A lone tyrosine stands among the charged side chains of the site we are about to explore. It belongs to our target, a KTSC domain-containing protein from Bacteroidota, and facing it is a 63-residue minibinder that docks through two helices. Every structure here is a prediction, and every verdict on binding is drawn from those predictions, with nothing measured.

Here is the target: MKRINEYRKLFGIEKEIDLKVLKKSYRDLVKEWHPDKFQEGDSKREEAEINSRKIIDGYHFLVSIAPETKAANLEAYTETINNSGIADYHHKGLLLEITFMDGSTYEYFGVTKQVYIKMVNSNTVNRFAKRMIYPKYNYRQSKKQLQEA

And here is the starting binder: SRRAARRLYSRAFNESSYYMDMAEALEAAGKEEDKEIIAMAKRRIDELELIMKPAMDYIVDHQ

Co-folded model of the target and the binder:
Amino acid sequence: MKRINEYRKLFGIEKEIDLKVLKKSYRDLVKEWHPDKFQEGDSKREEAEINSRKIIDGYHFLVSIAPETKAANLEAYTETINNSGIADYHHKGLLLEITFMDGSTYEYFGVTKQVYIKMVNSNTVNRFAKRMIYPKYNYRQSKKQLQEA
Amino acid sequence: SRRAARRLYSRAFNESSYYMDMAEALEAAGKEEDKEIIAMAKRRIDELELIMKPAMDYIVDHQ
């Protein structure tokens, strides 16, 4: 989970993710790296833009896995895994992404290719996921990305 | 355009900062009557974050 460790270092969070602490760190970092602090044409402006994107992406990622966020979303997640069918799935590295019929998408961490292949080759992907994925793997809800700016 | 995305990011950032300051101050005061405006501020912050992210993605993608 190198991405998680990179983001935790960026925000200075070593243990449990506390949303209040995370939000303060995030706010300080986006102020520090706001591109408007640098003149147009300055190479530091491009660096500030790249760093700002990393800070924003890291913030949203850490929020999505924070205990407080999971607790707040637990009812919706439980409804989805119990009552919605699987519409699609994708696996890359150790990340299993499941899109459900209700339109939600969840990512499961640490799912090996062997486990993924067993799921795909099972008689019923829905039943396999209920037994072998949902109770065994940490997860987050996938954040949506707005395409228009 | 990249310039439009940059303006959008800056405006969303500034407005989000305003609501963050408001929510923090009102939470520290702890008045029951402020709970609805705190909730509104937090919802607005979430909305502005949905604008900030793709705006910055566009800026970086078009450097």

A script chooses the substitutions, and each step is compared with the best design so far, the current lead. Residues belong to the binder unless I call them the target's.

## Step 1: K31R

We begin with K31R, at a loop lysine that has no lasting contact with the target. The variant ranks far better and becomes the current lead. The arginine finds no steady partner either, although R6 gains a salt bridge to target E49. The effect may be indirect; the contacts hardly explain its size.

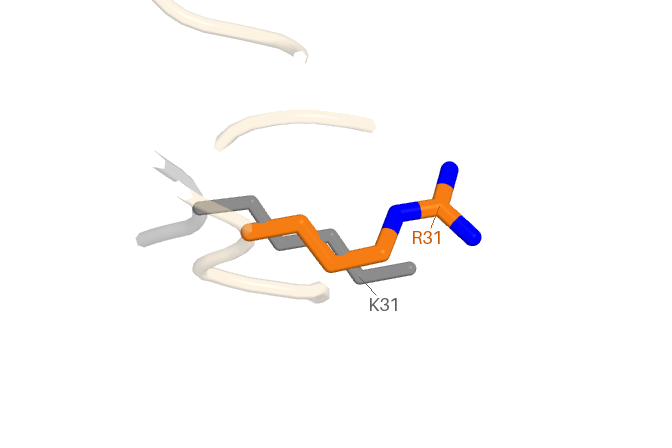
K31R, with the old side chain gray and the new one orange; target residues, blue in other close-ups, are too distant to draw. These views use one predicted model apiece and draw its polar contacts as dashes; the description keeps to bonds found in a majority of the models.

## Step 2: R2G

R2G removes a helix 1 arginine that pairs with target E40. The substitution is predicted to be tolerated, without gain, so the lead stays. Glycine makes no steady contact and R6 also loses target E40, but R3 picks up that glutamate. Neighboring arginines can probably cover for one another.

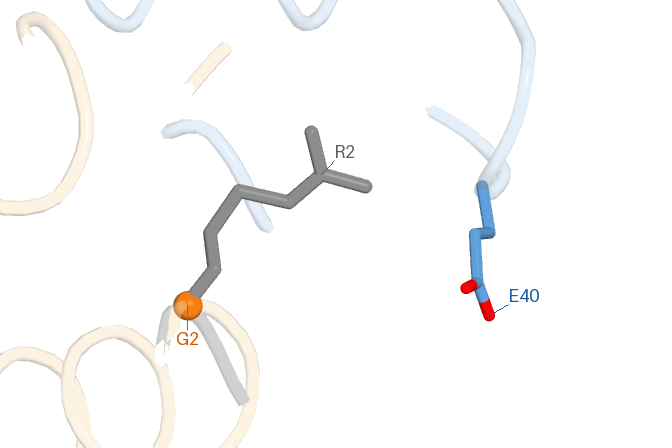
R2G beside target E40.

## Step 3: E49Q

On helix 2, E49Q neutralizes a glutamate resting against our tyrosine, target Y26. Predicted affinity is far lower. Glutamine still lies against the ring and hydrogen-bonds to the tyrosine, so lost contact is no explanation. Perhaps the negative charge itself matters, given the target's nearby K23 and R27.

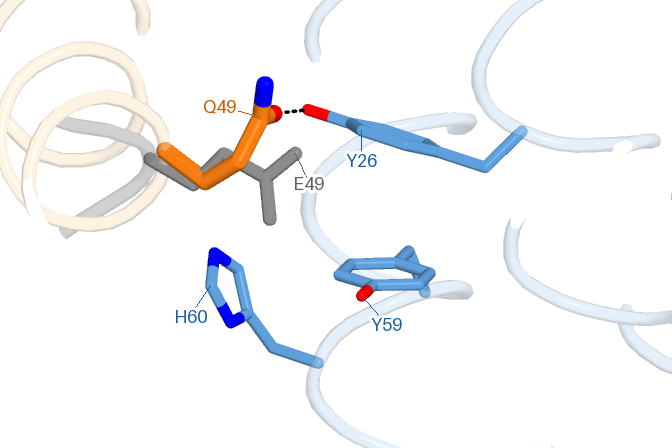
E49Q with target Y26, Y59 and H60.

## Step 4: F13D

F13D puts aspartate on helix 1, where phenylalanine nestles against target V30, K31 and H34. This ranks far worse, and the binder can no longer be placed reliably. A short, charged side chain probably cannot cover this patch, and would be costly to strip of water.

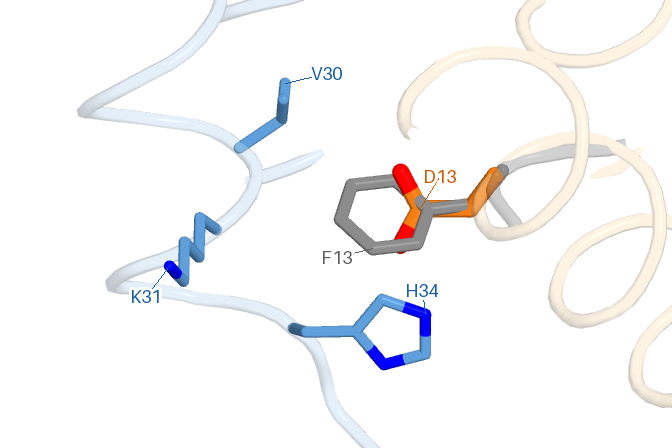
F13D laid onto the earlier pose, with target V30, K31 and H34.

## Step 5: E24Q

Further along helix 1, E24Q changes a glutamate that forms a salt bridge with target R27. It is predicted to be severely damaging. Glutamine holds no steady contact, and the bridge from R6 to target E49 also disappears. The likely cost is weaker attraction to the target's arginine, which a neutral amide cannot balance.

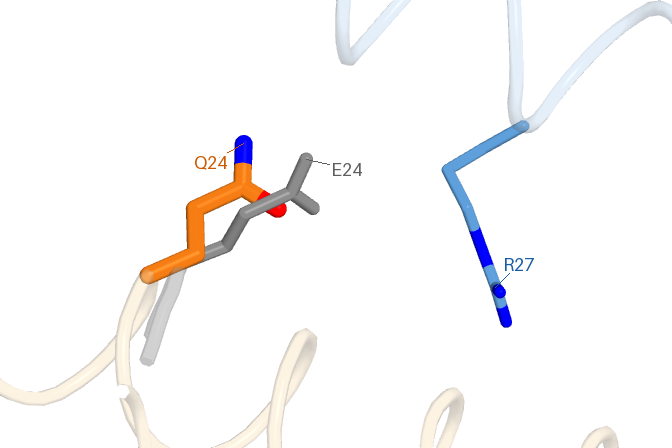
E24Q near target R27.

## Step 6: R6H

Now consider R6H. This helix 1 arginine bridges to target E40 and E49, but sits near the positive charge of target R45. The variant ranks about level, and we keep the lead. Histidine leans on target P35 and E49 and hydrogen-bonds to target R45 and E49, while S17 gains a hydrogen bond to target R27. New contacts and less repulsion plausibly offset the lost bridges.

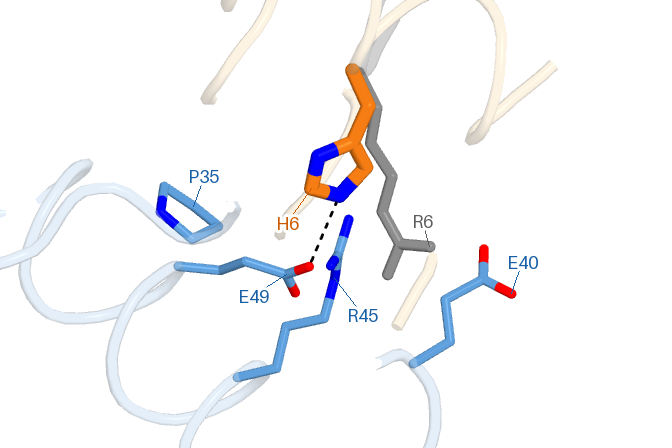
R6H among target P35, E40, R45 and E49.

## Step 7: M56L and Q63E

M56L changes a helix 2 methionine lying across target E49, S52, R53 and I56. Q63E changes the terminal glutamine, which touches target E46 and I50 and hydrogen-bonds to the target's E46 backbone and E49. Together they rank far worse, leaving no dependable docking arrangement. Branched leucine may fit poorly, and glutamate may be repelled by the target's acids, but we cannot separate the two.

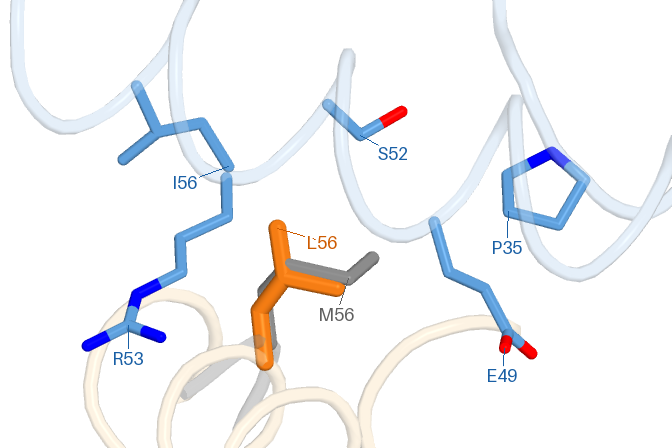
M56L with target P35, E49, S52, R53 and I56.

## Step 8: R2K and M20E

On helix 1, R2K alters the partner of target E40, and M20E replaces a methionine resting on target R27. Predicted affinity is much lower. Neither new residue keeps a steady contact, the binder shifts, and F13 loses target K31. Since position 2 tolerates even glycine, I suspect M20E: the target's arginine may need nonpolar company along its stem here more than another acid.

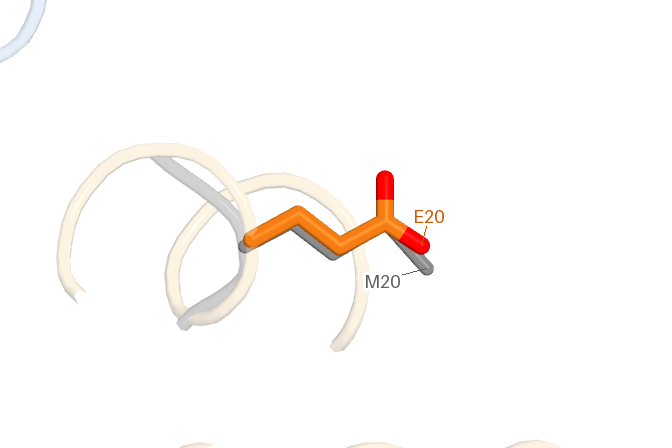
M20E, with the old binder laid onto the new pose and no target residue close enough to draw.

## Step 9: F13L and P54A

F13L trims the side chain facing target V30, K31 and H34, while P54A replaces a helix 2 proline with no regular target partner. The pair is predicted to be advantageous, and both join K31R in the current lead.

Leucine keeps target V30 and H34, and alanine just grazes target L146. S17 gains hydrogen bonds to target R27, although Y9 loses target H34 and S10 loses target D36. Leucine apparently supplies enough nonpolar surface, and alanine may steady the helix by restoring the backbone hydrogen-bond donor that proline lacks. Neither can claim the credit alone.

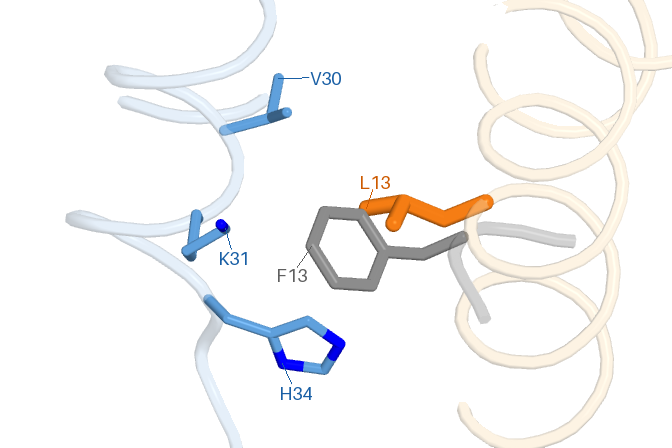
F13L against target V30, K31 and H34.

## Step 10: N14D

N14D adds a negative charge at a helix 1 position that does not consistently reach the target. Predicted affinity is essentially unchanged, and so is the lead. Aspartate likewise stays clear, presumably leaving its charge comfortably in water.

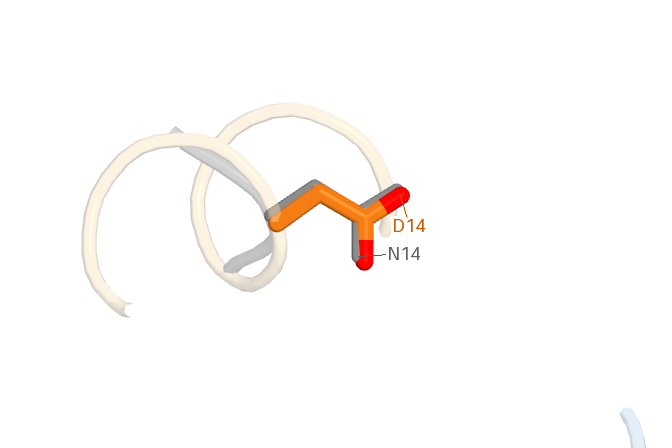
N14D, with no target residue near enough to show.

## Step 11: I59R and Q63K

I59R replaces a helix 2 isoleucine touching target E49, and Q63K replaces the glutamine held by target E46, E49 and I50. The combination is predicted to be highly damaging, and no trustworthy pose emerges. Positive charges look suited to this acidic patch, but they probably cannot replace the close packing and amide hydrogen bonds. Either substitution could be responsible.

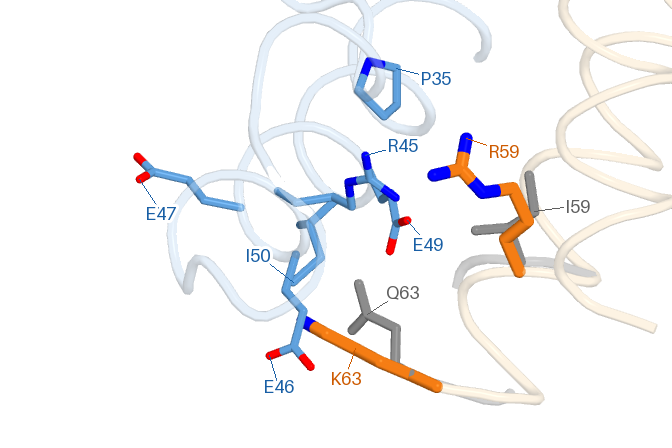
I59R and Q63K laid onto the earlier pose, near target R45, E46, E49 and I50.

## Step 12: M56T

M56T shortens the methionine spanning target E49, S52, R53 and I56. The design ranks worse. Threonine reaches only target S52 and R53, and binder E49 lets go of target Y26, though E24 regains its bridge to target R27. Methionine's long, flexible chain seems to help seat helix 2.

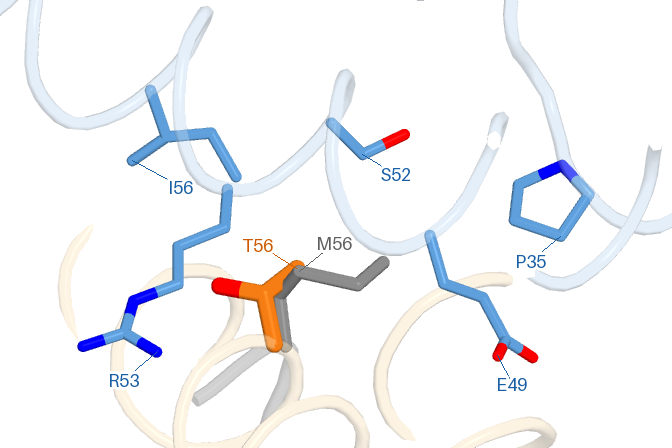
M56T with target P35, E49, S52, R53 and I56.

## Step 13: L50Y and K53V

Staying on helix 2, L50Y enlarges a leucine touching target L146. K53V removes a lysine that lies along target I56 and pairs with target D57. Predicted affinity drops sharply, and the binder's placement becomes uncertain. Valine cannot form that salt bridge, and tyrosine may crowd its neighbors; either or both could account for the loss.

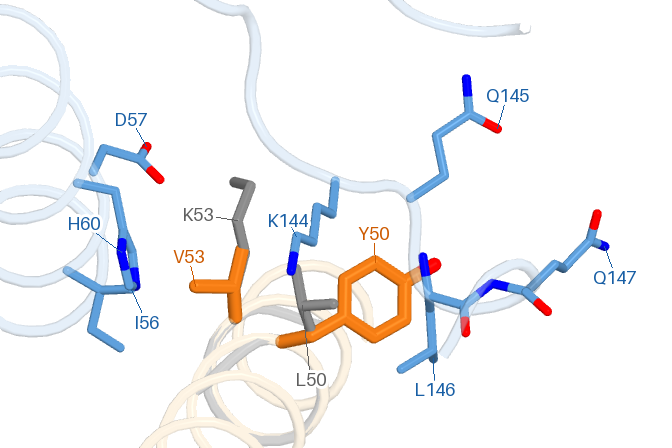
L50Y and K53V laid onto the earlier pose, near target I56, D57, H60 and L146.

## Step 14: S16Y

S16Y puts a large ring on helix 1, where serine has no stable target contact. It is predicted to be tolerated, ranking about the same, and is not carried forward. Tyrosine settles against target Y26 and R27, and Y9, S10 and N14 gain contacts with target P35, D36 and H34, respectively. Meanwhile S17 loses target R27 and M20 loses target K23, so gains and losses appear to cancel.

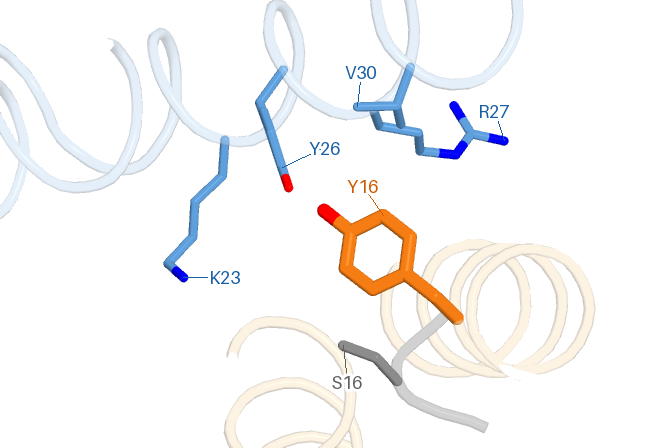
S16Y with target K23, Y26, R27 and V30.

## Step 15: I51Q and V60P

On helix 2, I51Q changes a residue without a steady target partner, and V60P replaces a valine tucked against target E49, I50 and R53. This variant ranks much worse, with no convincing bound arrangement. Proline could distort the helix where it meets the target, though losing the isoleucine might also weaken the binder's own fold.

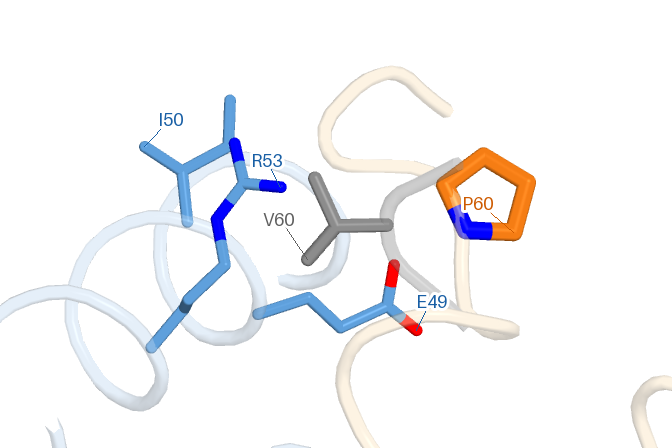
V60P laid onto the earlier pose, with target E49, I50 and R53.

## Step 16: L13E and M56L

L13E puts a charge opposite target V30 and H34, while M56L revisits the methionine across target E49, S52, R53 and I56. Predicted affinity is lower. Glutamate keeps both contacts, perhaps because it reaches further than aspartate. Leucine keeps only target S52 and R53; binder E49 loses target Y26, and Y9 trades target I56 for target H34. The resemblance to M56T points toward position 56, but the new charge may contribute.

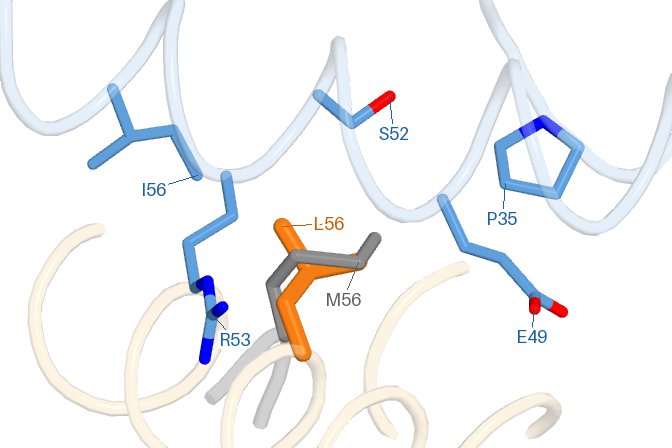
M56L among target P35, E49, S52, R53 and I56.

## Step 17: I45V

I45V takes one carbon from a helix 2 residue that has no persistent target contact. It is predicted to be damaging. Valine only brushes target K23, which gains a bridge to binder E49 and loses binder M20. Target R27 similarly exchanges binder S17 for binder E24. Isoleucine may help position the helices, although the contacts give no clear explanation.

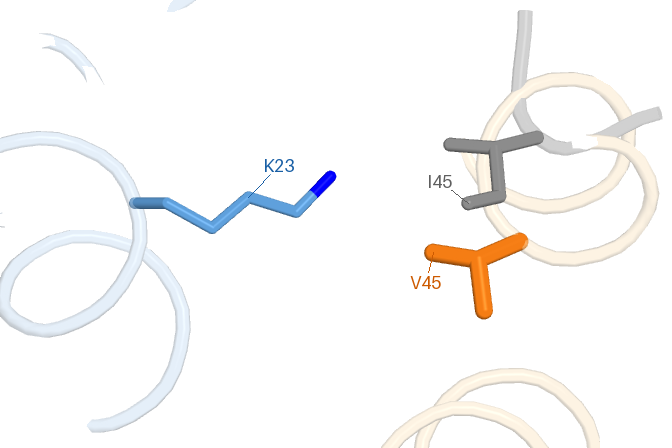
I45V near target K23.

## Step 18: Q63L

Q63L replaces the terminal glutamine, which rests on target E46 and I50 and hydrogen-bonds to the target's E46 backbone and E49. The result ranks worse. Leucine preserves the packing but cannot make those hydrogen bonds, suggesting that the amide contributes something bulk alone does not.

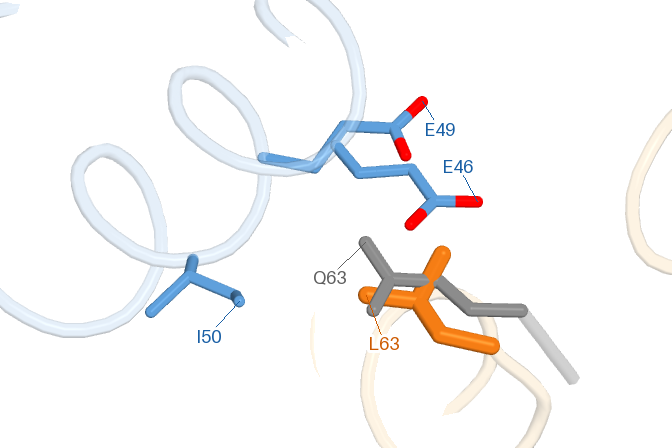
Q63L with target E46, E49 and I50.

## What the target wants

The best design overall comes from step 9 and carries K31R, F13L and P54A. It ranks far better than the start, and its interface is predicted with confidence.

Here is its sequence: SRRAARRLYSRALNESSYYMDMAEALEAAGREEDKEIIAMAKRRIDELELIMKAAMDYIVDHQ

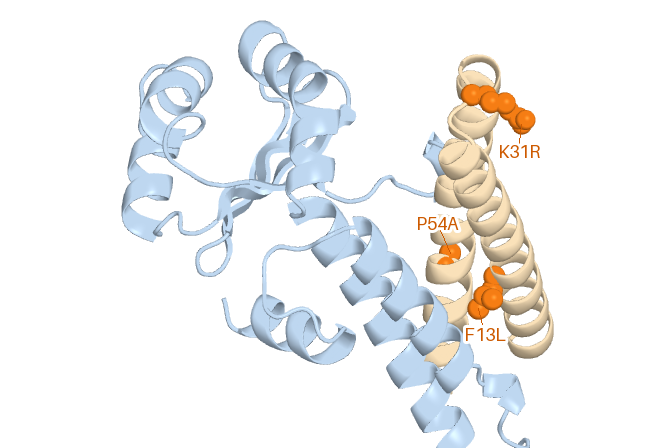
The whole final complex, with the target pale blue, the binder pale orange, and the side chains changed by K31R, F13L and P54A as orange spheres.

On helix 1, the predictions favor a nonpolar residue at 13 against target V30 and H34, and methionine at 20 along target K23 and R27. Y9 covers target I56, while S17 and D21 give target R27 polar partners, though none of these three is tested by substitution. Glutamate is favored over glutamine at 24, even though its salt bridge is absent from the final model.

On helix 2, they favor glutamate at 49 beside target Y26, and methionine at 56 reaching across target E49, S52, R53 and I56. Just beyond the helix, glutamine at 63 offers both packing and hydrogen bonds. Paired substitutions give less direct support to leucine at 50, lysine at 53 opposite target D57, alanine at 54, and nonpolar residues at 59 and 60. Away from direct contact, arginine at 31 and isoleucine at 45 are preferred, while positions 2, 6, 14 and 16 allow some freedom.

The predictions argue against aspartate at 13, neutralizing the glutamates at 24 and 49, shortening the side chain at 56, and giving up the amide at 63. With less certainty, they also discourage proline at 60 and new charges at 20, 59 or 63, even where an opposite charge on the target looks inviting.